The target is a bacterial HicB family protein.

Target sequence: MNLTAVYVQDGEWIVAWLAEMPRVHTQGKTIEEARENLRDALELTFATKREESERNLVGKTVLQRETLAVGV

Starting nanobody (VHH), numbered sequentially rather than by an antibody scheme: EVQLLESGGGLVQPGGSLRLSCAASGRTSSIKIVAWFRQAPGKERELVSEILLGDIINYADSVKGRFTISRDNSKNTLYLQMNSLKPEDTAVYYCNAVALRGRYAYDYWGQGTLVTVSS

Every structure and every effect on binding described here is a computational prediction, not a measurement.

Q: Is the L52W design a weaker or stronger partner for the target than the starting nanobody?

A: Weaker, by prediction. L52, in the binder's CDR2, lies against target W17 and P22. With tryptophan there, the binder cannot be placed reliably on the target, so the double ring may be too bulky for this spot. The starting design remains the running best.

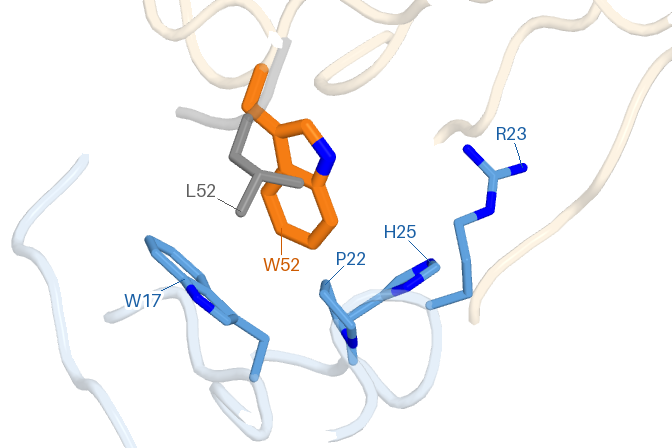
L52W beside target W17, P22, R23 and H25, with the old side chain gray, the new one orange and target residues blue. Only one of the repeated predictions is pictured each time, with dashes for its possible hydrogen bonds; the text counts only contacts that most of the models share.

Q: Against the running best, is I56R+G102A better, worse or a tie?

A: Worse, as computed. In CDR2, I56 touches target W17, whereas arginine finds no lasting partner. In CDR3, alanine keeps the backbone hydrogen bond that G102 makes to target Q27. The lost hydrophobic contact is a plausible cause, though neither change is tested alone. Both are dropped.

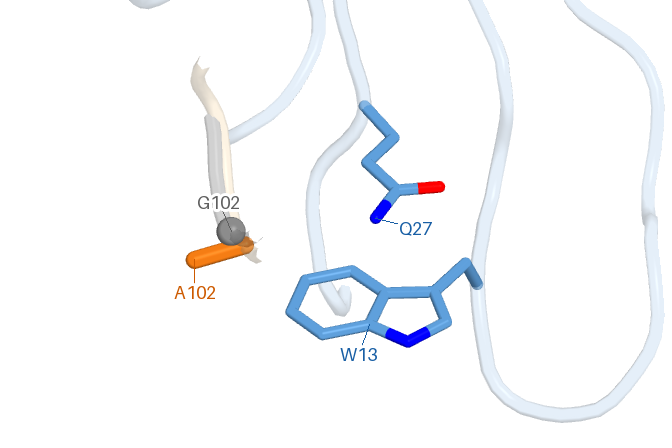
G102A with target W13 and Q27.

Q: Does K32T+L52F+N96Y damage binding to the target?

A: It does; predicted binding suffers. The changes replace K32 in CDR1, which forms a salt bridge with target D10, and N96 in CDR3, which hydrogen-bonds to target R23. They also put an aromatic ring at binder position 52 again. No dependable pose emerges, so the blame cannot be divided, and none is kept.

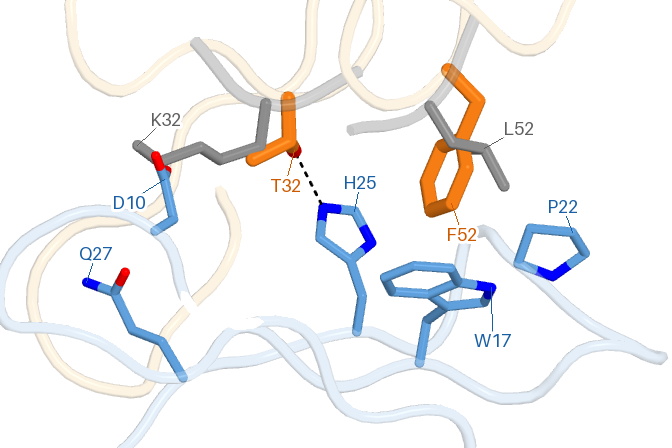
L52F and K32T with target D10, W17, P22, H25 and Q27.

Q: Does L53P+L100V+R103K strengthen or weaken the complex?

A: It weakens the modelled complex. In CDR2, proline keeps L53's contact with target W17 and adds H25, but gives up V8, D10 and V15. In CDR3, the shorter valine loses target V15 and H25, while lysine holds target T26 and N37 without arginine's salt bridge to D40. Any of these losses could matter, and the running best stands.

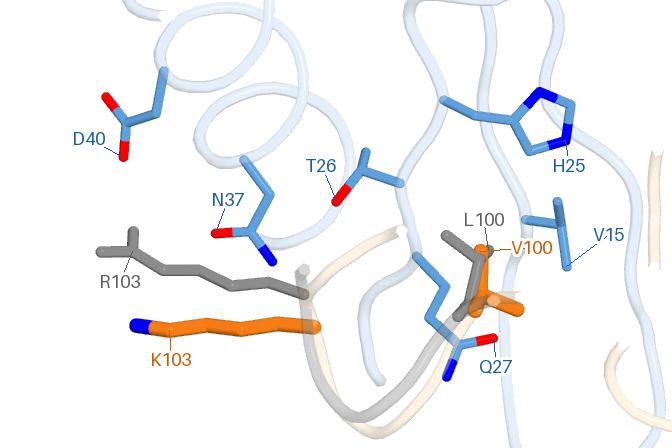
R103K and L100V with target V15, H25, T26, Q27, N37 and D40.

Q: What is the impact of N96H+G102Y+R103D on binding strength?

A: Predicted binding strength decreases sharply. The original CDR3 residues bond with target R23, Q27, T26 and D40, and this design has no trustworthy pose. Aspartate at binder position 103 could repel target D40, and tyrosine may not fit where glycine sits, but both ideas are inferences. The changes are discarded.

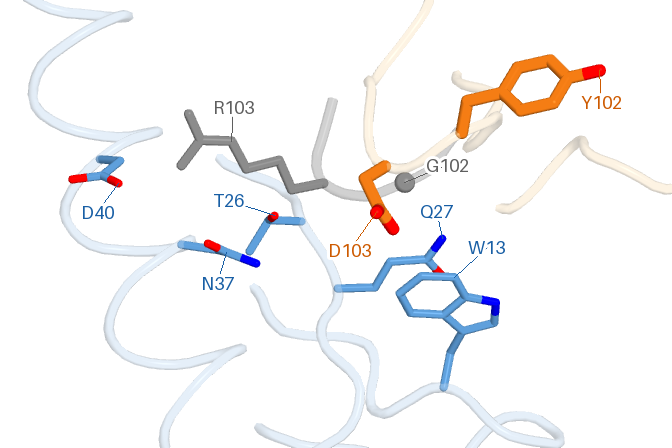
R103D and G102Y laid onto the earlier design's pose, with target W13, T26, Q27, N37 and D40.

Q: What does V98E do to affinity for the target?

A: It raises the predicted affinity. V98, in CDR3, only grazes target R23. The longer, negatively charged glutamate forms a salt bridge with that arginine and rests against target H25, so reach, charge or both may help. Binder K32 and L53 also gain target H25, and binder I33 replaces F37 against target R23. V98E joins the running best.

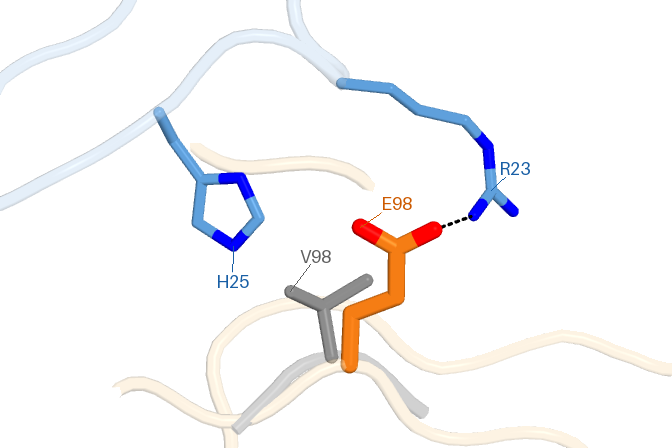
V98E with target R23 and H25.

Q: Does adding L52K make a weaker or stronger partner?

A: Much weaker, the prediction suggests. In the running best, L52 touches target P22; lysine lies against target W17 instead. A charged side chain probably suits this largely nonpolar patch poorly. Leucine stays.

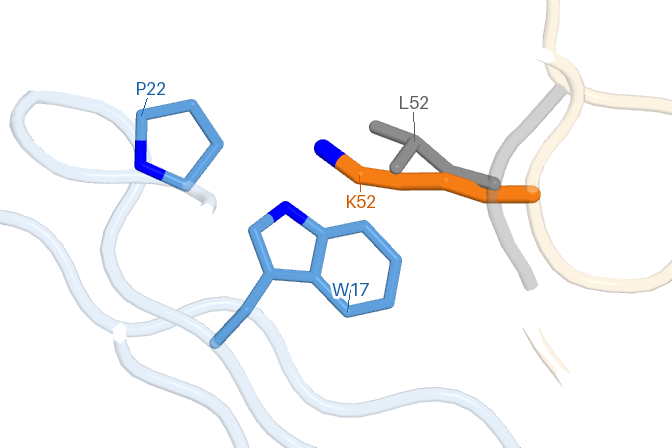
L52K with target W17 and P22, the old binder laid onto the new pose.

Q: Which tag fits S30G+E98V: better, worse or tie?

A: Worse, by prediction. Binder position 30, in CDR1, makes no consistent target contact as serine or glycine. Restoring valine at 98 keeps a contact with target H25 but removes the salt bridge to R23. That reversal is the likelier cause, given how V98E fares alone. Neither change is kept.

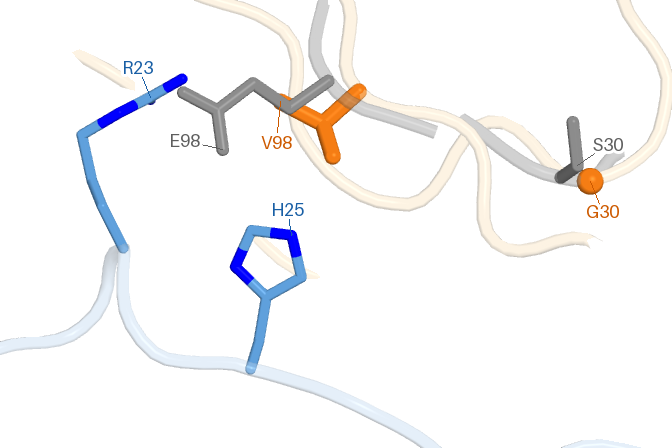
E98V and S30G with target R23 and H25.

Q: Does Y106F harm binding to the target?

A: It doesn't; computed binding is about the same. Neither ring at this CDR3 position makes lasting contact with the target, which probably explains why the hydroxyl is dispensable. With no clear gain, the running best keeps tyrosine.

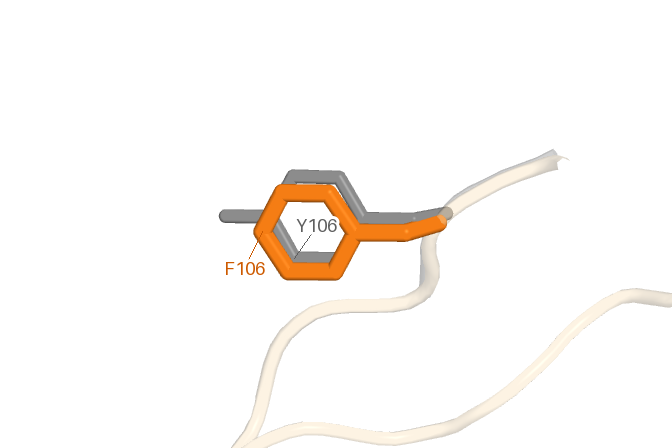
Y106F, with no target residue near enough to be drawn.

Q: Does I33R strengthen or weaken the complex?

A: It is predicted to weaken it. I33, in CDR1, nestles against target R23 and H25. Arginine loses that packing and brings its positive charge close to target R23, where repulsion is likely. Binder K32 also loses target H25. Isoleucine is retained.

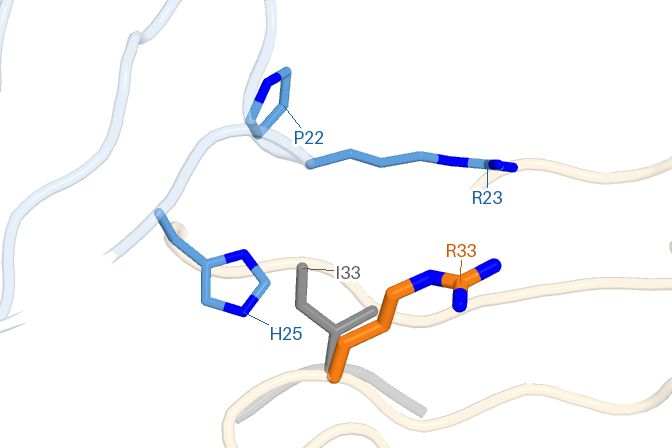
I33R with target P22, R23 and H25.

Q: How does V34M+L53S+R103P affect binding strength?

A: Computed binding strength increases. Binder position 34 has no regular target contact before or after. Serine at 53 keeps target W17 but loses V15 and H25. Proline at 103 preserves the backbone hydrogen bond to target T26 and the contact with N37, while giving up the salt bridge to D40.

Elsewhere, binder N96 and E98 gain hydrogen bonds to target R23 and H25, respectively. Proline may steady CDR3 in a useful shape, but no single change can take the credit. All three enter the running best alongside V98E.

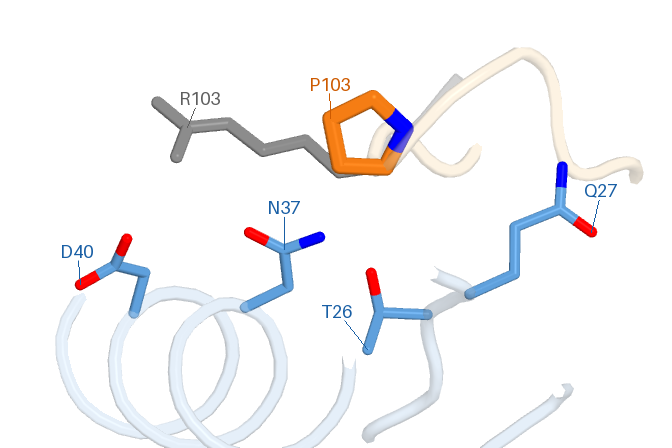
R103P with target T26, Q27, N37 and D40.

Q: What does I33A+E50G+G102M do to affinity?

A: It greatly reduces the expected affinity. Alanine trims the side chain that meets target R23 and H25, and glycine removes the CDR2 carboxylate paired with target R23. Methionine adds bulk where the binder's backbone bonds to target Q27. The resulting pose is too uncertain to separate these effects, and the design is set aside.

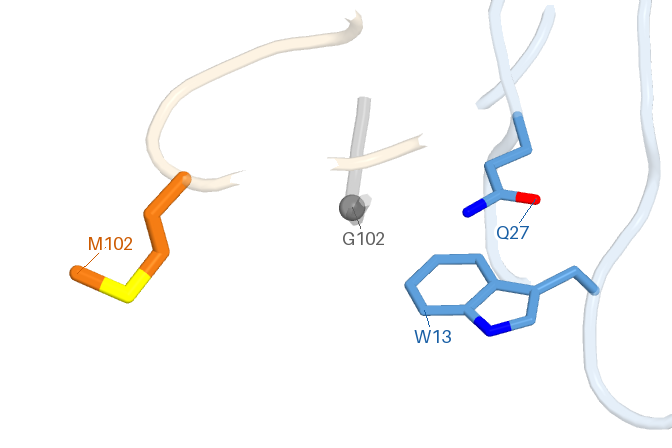
G102M laid onto the earlier design's pose, with target W13 and Q27.

Q: Is the L100M design a weaker or stronger partner?

A: Far weaker, as modelled. In CDR3, both leucine and methionine touch target H25, T26 and Q27, and binder A105 even gains a contact with target H25. The contacts do not explain the drop. Branched leucine may simply fit better than flexible methionine, and it stays.

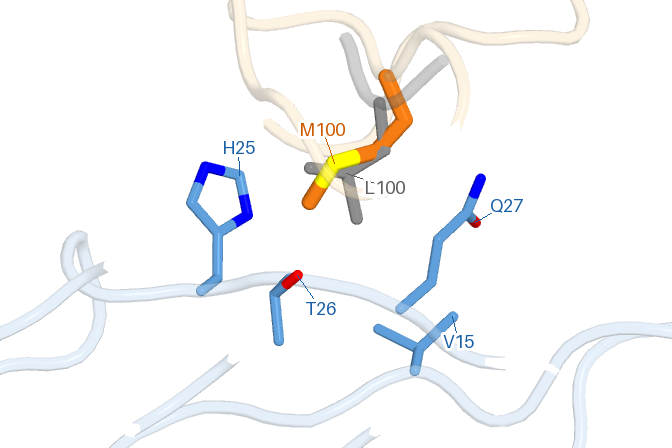
L100M with target V15, H25, T26 and Q27.

Q: Is I33D better, worse or a tie?

A: Much worse, by prediction. Aspartate trades isoleucine's packing against target R23 and H25 for a hydrogen bond to H25, and binder N96 loses its bond to target R23. Since both charges fare poorly here, the position seems to need nonpolar bulk, even beside an arginine. I33 remains.

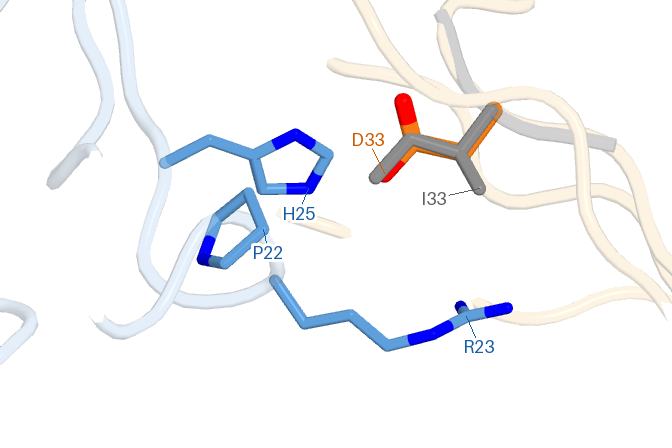
I33D with target P22, R23 and H25.

Q: Does G54N damage binding to the target?

A: It does; predicted binding suffers badly. G54, in CDR2, only brushes target W17, while asparagine makes fuller contact with it. That added contact does not account for the loss, though a larger polar group may be awkward beside the ring or strain the loop. The change is dropped.

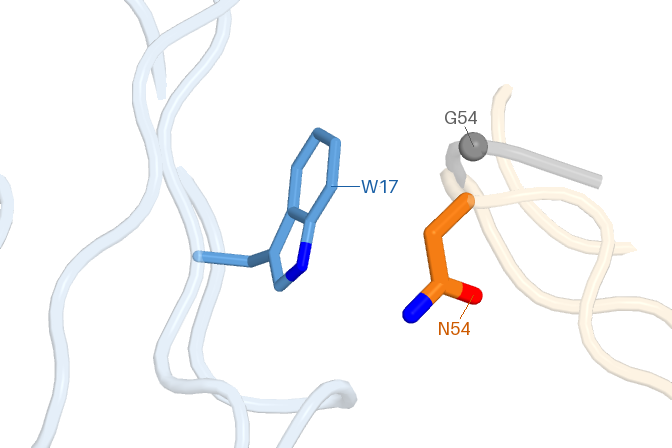
G54N with target W17.

Q: Does G54A+E98L strengthen or weaken the complex?

A: It strengthens the modelled complex. Alanine at 54 makes no persistent target contact. Leucine at 98 exchanges glutamate's salt bridge to target R23 and hydrogen bond to H25 for packing against both. Binder K32, F37 and L52 gain contacts with target H25, R23 and W17, respectively, while binder S53 loses target W17.

Leucine and glutamate both extend farther than valine, so reach may matter more than charge at 98, although alanine could also contribute. Both changes are carried into the running best.

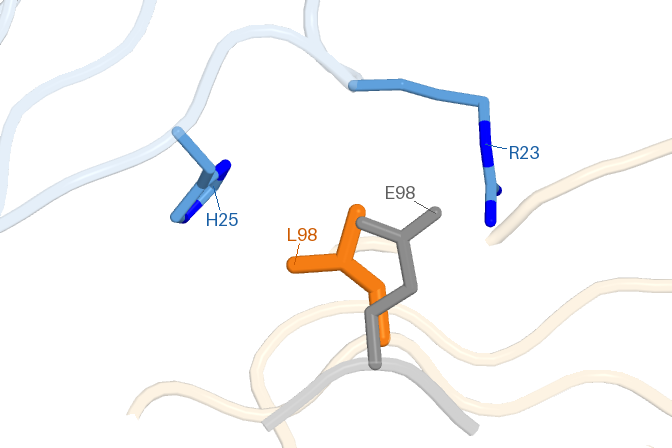
E98L with target R23 and H25.

Q: What is the impact of I33L+L52F+L98S on binding strength?

A: Predicted binding strength falls steeply. Leucine at 33 keeps target P22 and R23 but loses H25. Serine at 98 hydrogen-bonds to target H25 and no longer reaches R23. Phenylalanine at 52 keeps target W17 and P22 and adds H25. Poorer packing around target R23 and H25 may be responsible, but the changes are not tested separately. None is adopted.

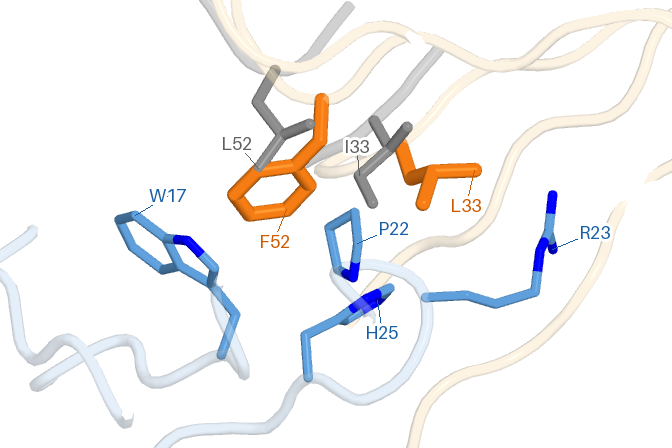
I33L and L52F with target W17, P22, R23 and H25.

The best design overall carries V34M+L53S+G54A+V98L+R103P. It is predicted to bind far better than the starting nanobody, and its interface is modelled with confidence.

Final sequence: EVQLLESGGGLVQPGGSLRLSCAASGRTSSIKIMAWFRQAPGKERELVSEILSADIINYADSVKGRFTISRDNSKNTLYLQMNSLKPEDTAVYYCNALALRGPYAYDYWGQGTLVTVSS

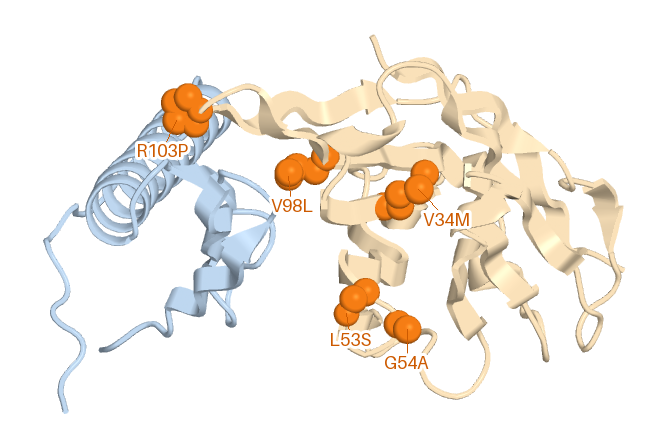
The whole final complex, with the target pale blue, the binder pale orange and the side chains that differ from the start as orange spheres.

The predictions favor a binder that surrounds target R23 and H25 with both polar and nonpolar partners. Binder E50 and D107 form salt bridges with the arginine, N96 hydrogen-bonds to it, and framework F37 lies against it. Binder I33 and L98 touch both target residues. Isoleucine is preferred at 33, while 98 appears to need a side chain long enough to engage the pair.

On either side, the predictions favor leucine: at binder position 52 against target W17 and P22, and at 100 along target H25, T26 and Q27. Binder K32 supplies a positive charge for target D10. Binder G102 and P103 bond through their backbones to target Q27 and T26, and a salt bridge to target D40 appears optional.

The binder changes to avoid, on these predictions, are arginine or aspartate at 33, lysine or tryptophan at 52, asparagine at 54 and methionine at 100. Phenylalanine at 52 and serine at 98 are also suspect, though they appear only alongside other changes. Extra contacts alone do not ensure better predicted binding; the shape and chemistry of each side chain seem to count for more.